An isoleucine on one of the target's strands lies at the centre of this site, with several side chains of the starting binder gathered against it. The target is a bacterial PIN domain-containing protein, and the binder is a nanobody.

Target: MSYLVDTNILLRLVQKSSPMHVDTQRAIFLLKQQGELLYIIPQNIIEFWAVCTRPINSNGLGISISEAVKTSEQLKKIFILQLDTPGIFGEWESLIVQYQVMGKKVHDTRLVAAMATHKITHLLTFNVDDFQRFSEIIVVDPRTLTS

Starting binder: EVQLQASGGGLVQAGGSLRLSCAASGRTSGIPAMAWFRQAPGKEREFVTAIVRRLGVTSYTDSVKGRFTISRDNAKNTVYLEMNSLKPEDTAVYYCATLIGTARGPFGSPESYNYWGQGTQVTVSS

Here is the predicted structure of the unmutated complex.
């Protein structure tokens, strides 16, 4: 089985001061120890970059471009980057109709479309409620992974 | 609530075959995965195989690879386990399990599944 690592996991991994940092490290360590493959997709890196370079007073990390490059390269060494393929858009169109997705939730649905196309089965995320409706995937909260 | 009913167990000679089925009923929408576990007398329940229902992705424990095949009929909310080349060490109660909501623990771990069937006995004579 395989895991897609959501953007909020990447953020908590690099934010050592976050209260969720320890849960994030433990979850990643446990999954790697079990031999699980941990993936990211371009959407994750793009969203991570946006938050990292956004000012702190606008709910970002306020880091420089050079630091964002360095950090993104480190994430690609930890996780396997699965690039977009032509089938993802068609899968996304099917999913938004099937689940009647509206508004900004269409972006979460695109992440599910990428998972379905790549046959990635599990999503590691703190935003579990946002993904519960999608029966194509198994949603995993890092806080519930134990020993 | 989801109810799981496993069936198809029985007594078979070594080298023989059996087909198990696990039917889900009740609130079955949103079931992403169904799995088979087995428990031999005096042993812990162990992972056998699972399928991610919509994606069709399968996983097998090493001791059954090439002998067992999991399949699904999504219209009937049913999974099947074709067991071939059975060995005495395959003797166990076979349980089907499913997950609704968030998974706890690794995929091959019993705590990842929150609904369980009653089980069906498989006995392989030498």
């Amino acid at each position: 089985m395989s895991y897609l690592v959501d953007t909020n996991i990447l953020l908590r991994l690099v934010q050592k001061s976050s209260p969720m940092h320890v849960d994030t490290q433990r979850a990643i360590f446990l999954l790697k120890q079990q031999g699980e493959l941990l993936y990211i997709i371009p959407q994750n890196i793009i969203e991570f970059w946006a938050v990292c370079t956004r000012p702190i007073n606008s709910n970002g990390l306020g880091i420089s471009i050079s630091e964002a490059v360095k950090t993104s390269e480190q994430l690609k060494k930890i996780f396997i980057l699965q690039l977009d393929t032509p089938g993802i858009f068609g899968e996304w169109e099917s999913l938004i109709v099937q689940y009647q997705v509206m508004g900004k939730k269409v972006h979460d649905t695109r992440l599910v479309a990428a998972m379905a196309t790549h046959k990635i089965t599990h999503l590691l995320t703190f935003n579990v409620d946002d993904f519960q409706r999608f029966s194509e995937i198994i949603v995993v909260d890092p806080r519930t992974l134990t020993s | 609530e989801v109810q799981l009913q496993a069936s198809g167990g029985g007594l078979v000679q070594a080298g023989g075959s059996l087909r198990l089925s696990c039917a889900a009923s009740g609130r079955t929408s949103g079931i992403p995965a169904m799995a088979w576990f087995r428990q031999a007398p005096g042993k812990e329940r162990e992972f056998v195989t699972a399928i991610v229902r919509r994606l069709g992705v399968t996983s097998y424990t090493d001791s059954v690879k090439g002998r067992f095949t999991i399949s699904r009929d999504n219209a009937k909310n049913t999974v099947y386990l074709e067991m071939n080349s059975l060995k005495p060490e395959d003797t166990a109660v076979y349980y089907c399990a499913t997950l609704i909501g968030t998974a706890r623990g690794p995929f091959g771990s019993p705590e990842s599944y929150n609904y369980w069937g009653q089980g069906t006995q498989v006995t392989v004579s030498s």

That isoleucine is I138. Numbering runs sequentially along each chain and follows no antibody scheme. Each round makes swaps in the parent, the best binder so far, and the residues they touch belong to the target. All structures, and all judgments of whether binding rises, falls or holds, are computed rather than measured.

## Round 1: P32F+L99M

P32 in CDR1 and L99 in CDR3 both rest against target I138. Predicted binding is severely impaired, and the variant finds no reliable pose. The space around I138 may be intolerant of reshaping, but neither swap can be blamed individually.

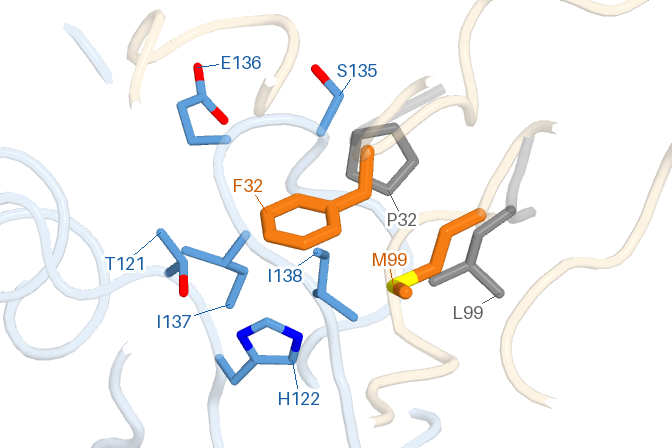
P32F+L99M overlaid on the parent's pose near I138, with old side chains gray, new ones orange and target residues blue. In every panel, a dashed line is a polar contact in that particular model; the text counts only contacts that most of the models share.

## Round 2: G30V+G101D

G30 in CDR1 grazes target S135, and G101 in CDR3 grazes Q132. The computed verdict is a large loss, with no dependable placement. Glycine permits tight approaches and unusual backbone angles, which either loop may need.

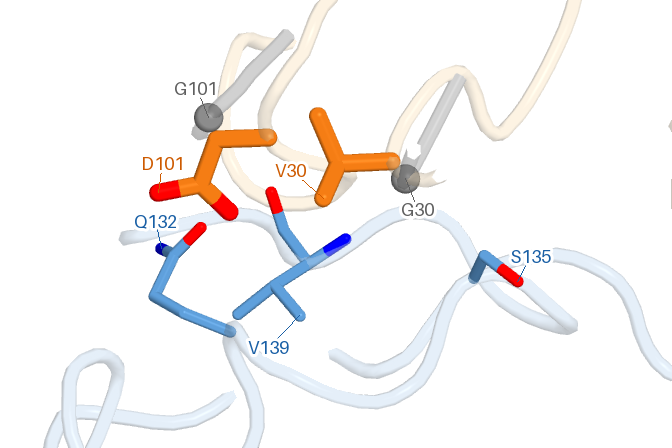
G30V+G101D overlaid on the parent's pose near target Q132, S135 and V139.

## Round 3: L99D

This swap puts a carboxylate where leucine meets target I138. The variant is predicted to engage far less strongly than the parent, and its pose is uncertain. A charge probably sits badly against a hydrocarbon side chain that cannot replace its water.

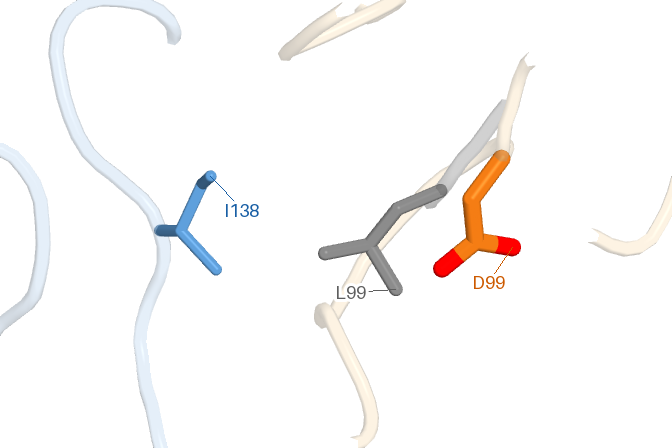
L99D beside target I138.

## Round 4: R54D+F107L

R54 in CDR2 hydrogen-bonds to target S135 and forms a salt bridge with E136. F107 in CDR3 lies against M1, H122 and I138. Modelled binding is badly impaired, leaving no trustworthy pose. Charge repulsion from E136 and loss of the aromatic ring are both plausible causes.

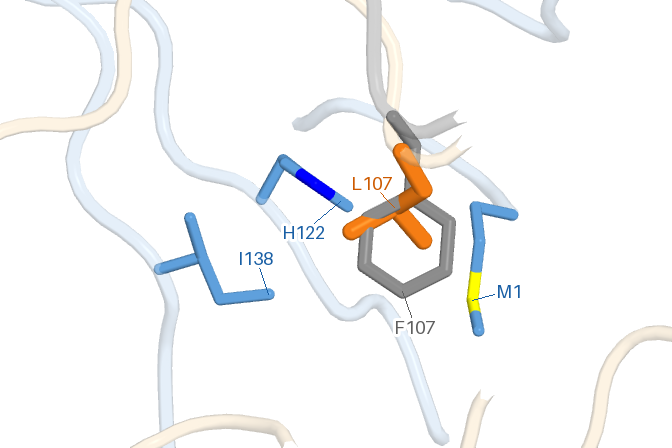
F107L overlaid on the parent's pose near target M1, H122 and I138.

## Round 5: P32K

The CDR1 proline contacts only target I138. The predicted verdict is a gain, and P32K enters the parent. Lysine keeps that contact and adds hydrogen bonds to the backbone of target F134 and I137. It likely suits the spot because its carbon chain covers the isoleucine while its amine reaches carbonyl oxygens.

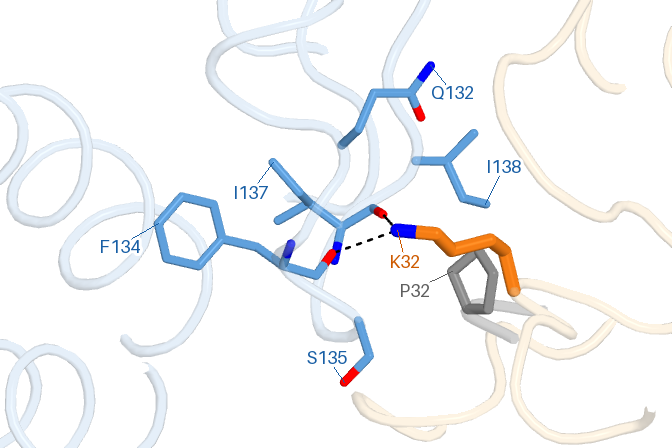
P32K with target F134, I137 and I138.

## Round 6: R54K+R104K

R54 now lies along target S135 and E136, hydrogen-bonding to the serine, while R104 in CDR3 brushes T144 and L145. The variant is expected to bind more strongly than the parent, and both swaps are kept. K54 retains those contacts and restores the E136 salt bridge, which the parent had lost. K104 only skims T144. The salt bridge may explain the gain, though neither swap is isolated.

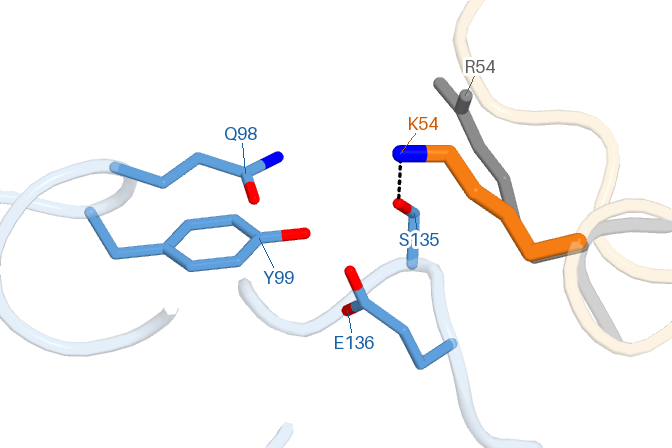
R54K with target S135 and E136.

## Round 7: A33W+K54S

A33 in CDR1 just reaches target I138, and K54 engages S135 and E136. Predicted binding is greatly impaired, with no convincing pose. Tryptophan may overfill a small space, and serine cannot make the salt bridge; either could suffice.

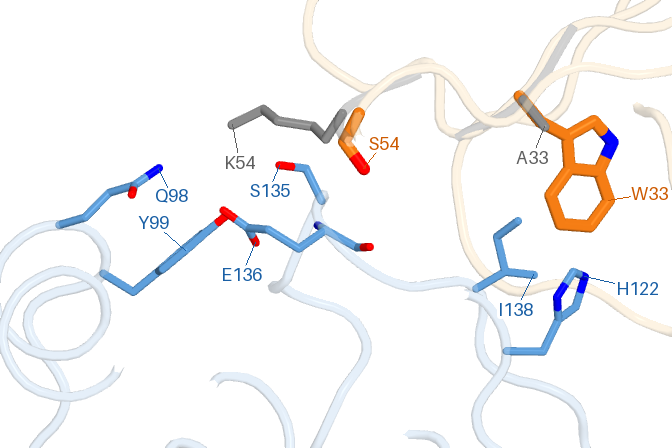
A33W+K54S near target S135, E136 and I138.

## Round 8: L99Y+G105L

L99 leans on target I138, while G105 in CDR3 lightly touches T144 and L145. The computed verdict is a loss. L105 reaches target Y3, L31, V140 and L145, but binder Y99 keeps little contact with I138, and binder T102 leaves V139. The new hydrophobic contacts may come at the cost of the loop's fit.

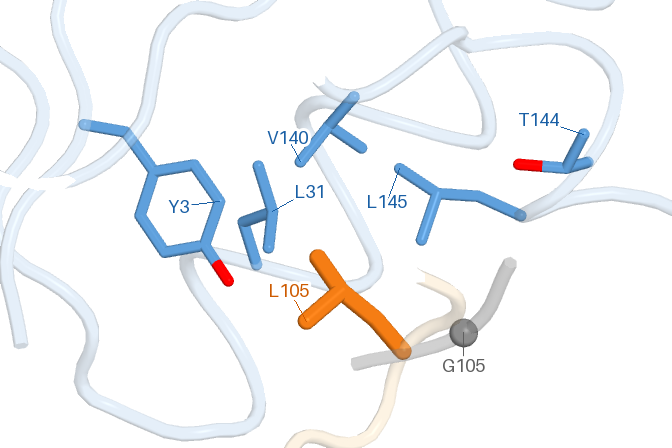
G105L among target Y3, L31, V140 and L145.

## Round 9: A103L

A103 in CDR3 uses its backbone to hydrogen-bond with target V139 and T144. The variant is predicted to engage about as strongly as the parent, which stays. Leucine keeps the V139 bond and meets I138 and V140, but the T144 bond goes, as does the bond from binder K32 to F134. Gains and losses appear to cancel.

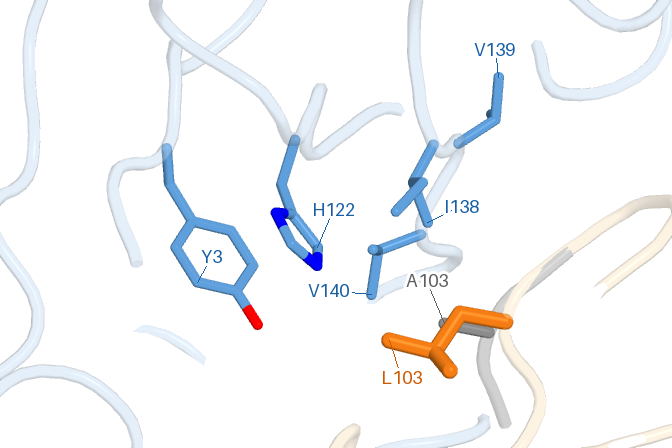
A103L beside target I138, V139 and V140.

## Round 10: S59I

S59 in CDR2 sits against target M1. Modelled binding is sharply impaired. Isoleucine still touches M1, while binder V52 loses it. The branched side chain may crowd the methionine, but the contacts hardly explain so large a drop.

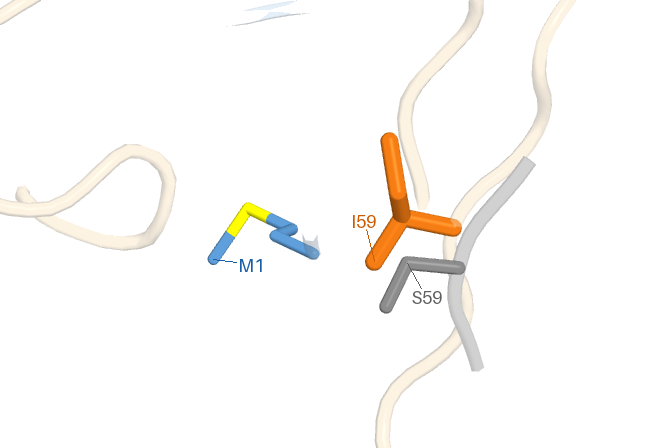
S59I beside target M1.

## Round 11: T102V

T102 in CDR3 contacts target V128 and V139. The predicted verdict is neutral, and the parent stands. Valine keeps V128 and trades V139 for Q132. The two side chains are similar in shape, so the hydroxyl seems dispensable.

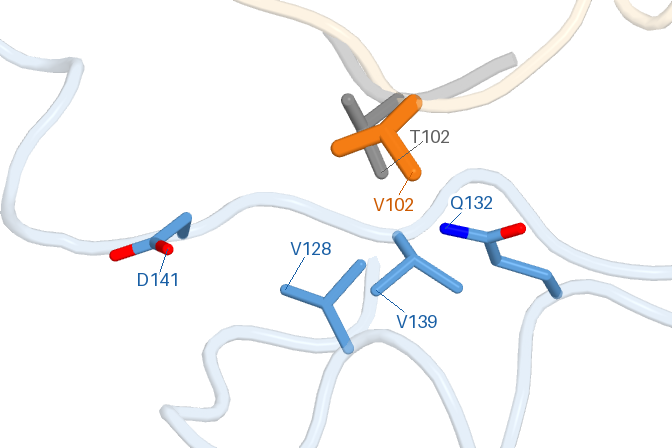
T102V with target V128, Q132 and V139.

## Round 12: L99D+P106A

L99 covers target I138, and P106 in CDR3 rests on L30, Q34 and L145. The variant is expected to bind less strongly than the parent. D99 makes no lasting contact, and A106 merely grazes Q34. Both swaps remove hydrophobic surface, although the drop is milder than for L99D alone in an earlier parent.

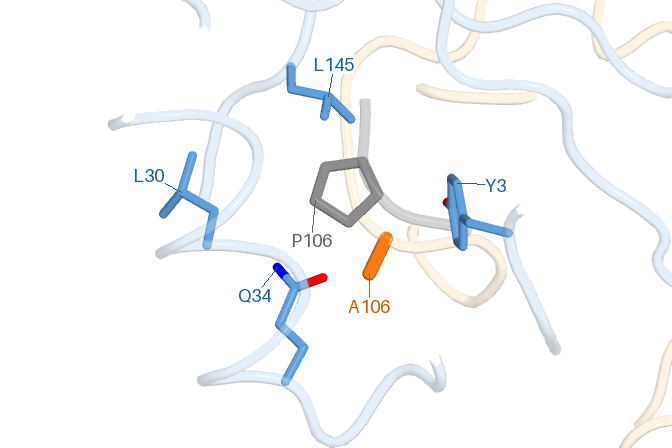
P106A near target L30, Q34 and L145.

## Round 13: L55F+F107Y

L55 in CDR2 nestles against target A116, K119, T121 and E136, and F107 against M1 and H122. Predicted binding is impaired. F55 keeps the same partners, while Y107 leaves H122 and hydrogen-bonds to Y3 and E36. Binder K54 loses S135, perhaps displaced by its bulkier neighbour, but the swaps cannot be separated.

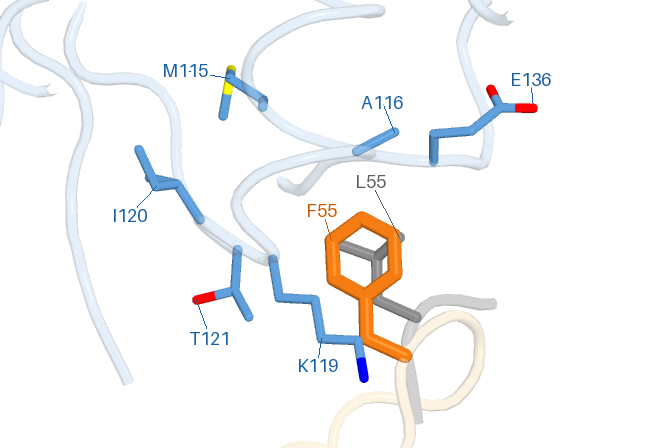
L55F among target A116, K119, T121 and E136.

## Round 14: T102V+G108N

T102 touches target V128 and V139, whereas G108 in CDR3 has no stable partner. The computed verdict is a gain, and both swaps carry forward. V102 again meets V128 and Q132. N108 brushes Q34 and E36, and binder F107 shifts from H122 to E36. Since T102V alone is neutral in the same parent, the benefit probably comes from G108N or the combination, though such faint contacts explain little.

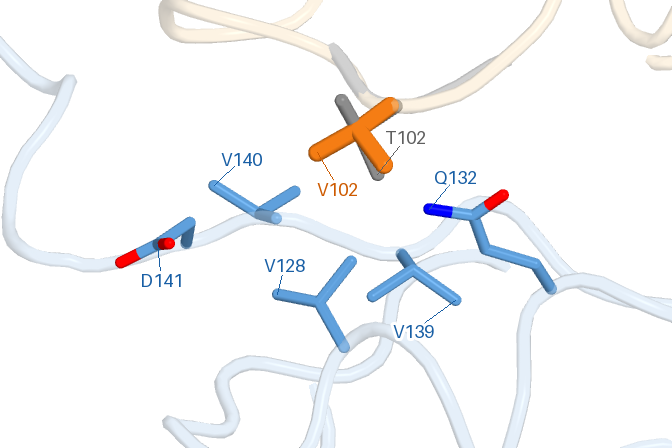
T102V near target V128, Q132 and V139.

## Round 15: K32P+N108G

K32 now hydrogen-bonds to the backbone of target Q132, F134 and I137 while lying on I138, and N108 skims Q34 and E36. The variant is predicted to engage less strongly than the parent. P32 touches S135 and I138 but cannot donate hydrogen bonds, and G108 loses contact. This agrees with round 5, though either reversal may contribute.

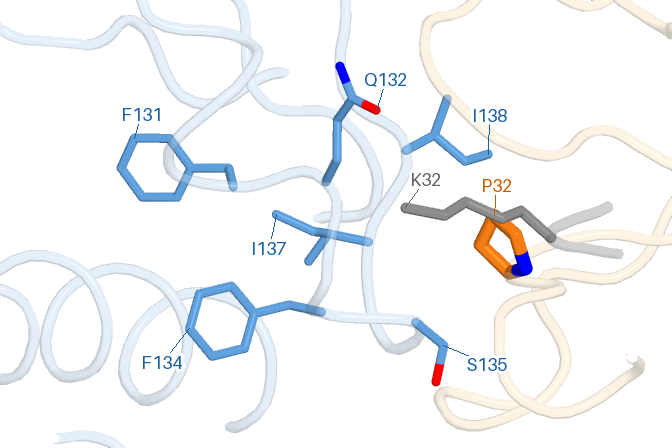
K32P with target Q132, F134, I137 and I138.

## Round 16: P106F

P106 now sits against target L31, Q34 and L145. Modelled binding is improved, and this variant becomes the parent. Phenylalanine keeps those partners and adds L30, while the backbone of binder G105 gains a hydrogen bond to T144. The broad ring probably covers this leucine-rich patch more fully than proline does.

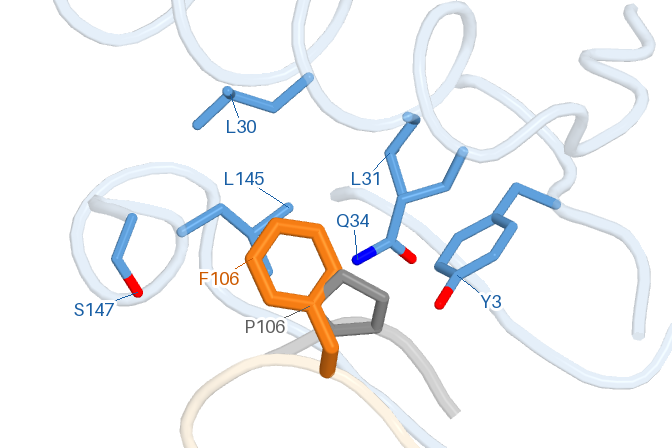
P106F among target L30, L31, Q34 and L145.

## Round 17: A50G

A50 in CDR2 makes only glancing contact with target M1. The predicted verdict is neutral, so the swap is not kept. Glycine remains equally marginal, and small gains and losses elsewhere seem to balance.

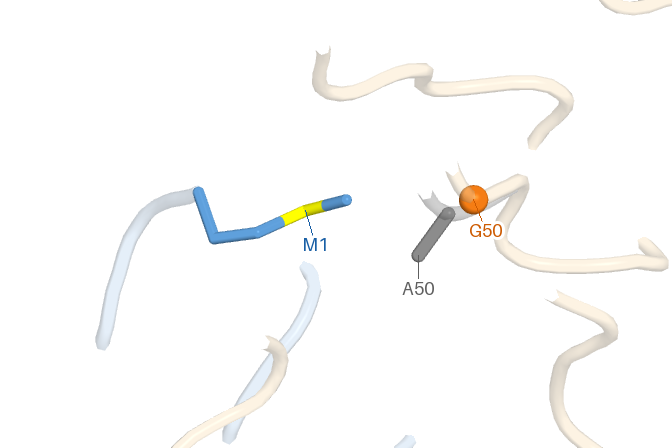
A50G beside target M1.

## The resulting design

The best design comes from round 16 and carries P32K+R54K+T102V+R104K+P106F+G108N. It has a confidently modelled interface and is predicted to bind far better than the starting nanobody.

Final binder: EVQLQASGGGLVQAGGSLRLSCAASGRTSGIKAMAWFRQAPGKEREFVTAIVRKLGVTSYTDSVKGRFTISRDNAKNTVYLEMNSLKPEDTAVYYCATLIGVAKGFFNSPESYNYWGQGTQVTVSS

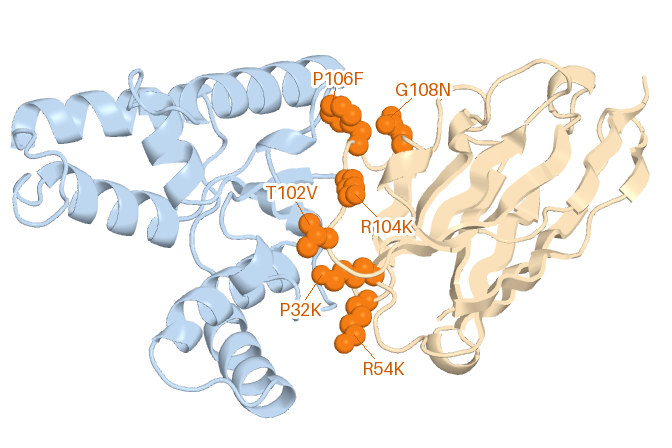
The final complex, with the target pale blue, the binder pale orange and the changed side chains as orange spheres.

## What this target wants

The predictions favor a hydrophobic centre with well-placed polar contacts beside it. At target I138, they favor leucine at binder position 99 and lysine at 32, whose amine reaches the backbone of target Q132, F134 and I137. They also favor a positive side chain at 54, facing target E136, and phenylalanine at 106, covering target L30, L31 and L145.

Binder V52, L55 and V57 supply aliphatic contact around target T121, while S59 and F107 meet M1. Position 103 pairs with target V139 through its backbone and accepts alanine or leucine. Position 102 accepts threonine or valine, and the retained N108 may help despite its slight contact.

The clearest things to avoid, on these predictions, are aspartate at 99 and isoleucine at 59. Added bulk at 30, 33, 55, 101 or 105, an aromatic ring at 32 or 99, loss of the positive charge at 54 and replacement of F107 are also suspect, but that evidence comes only from paired swaps.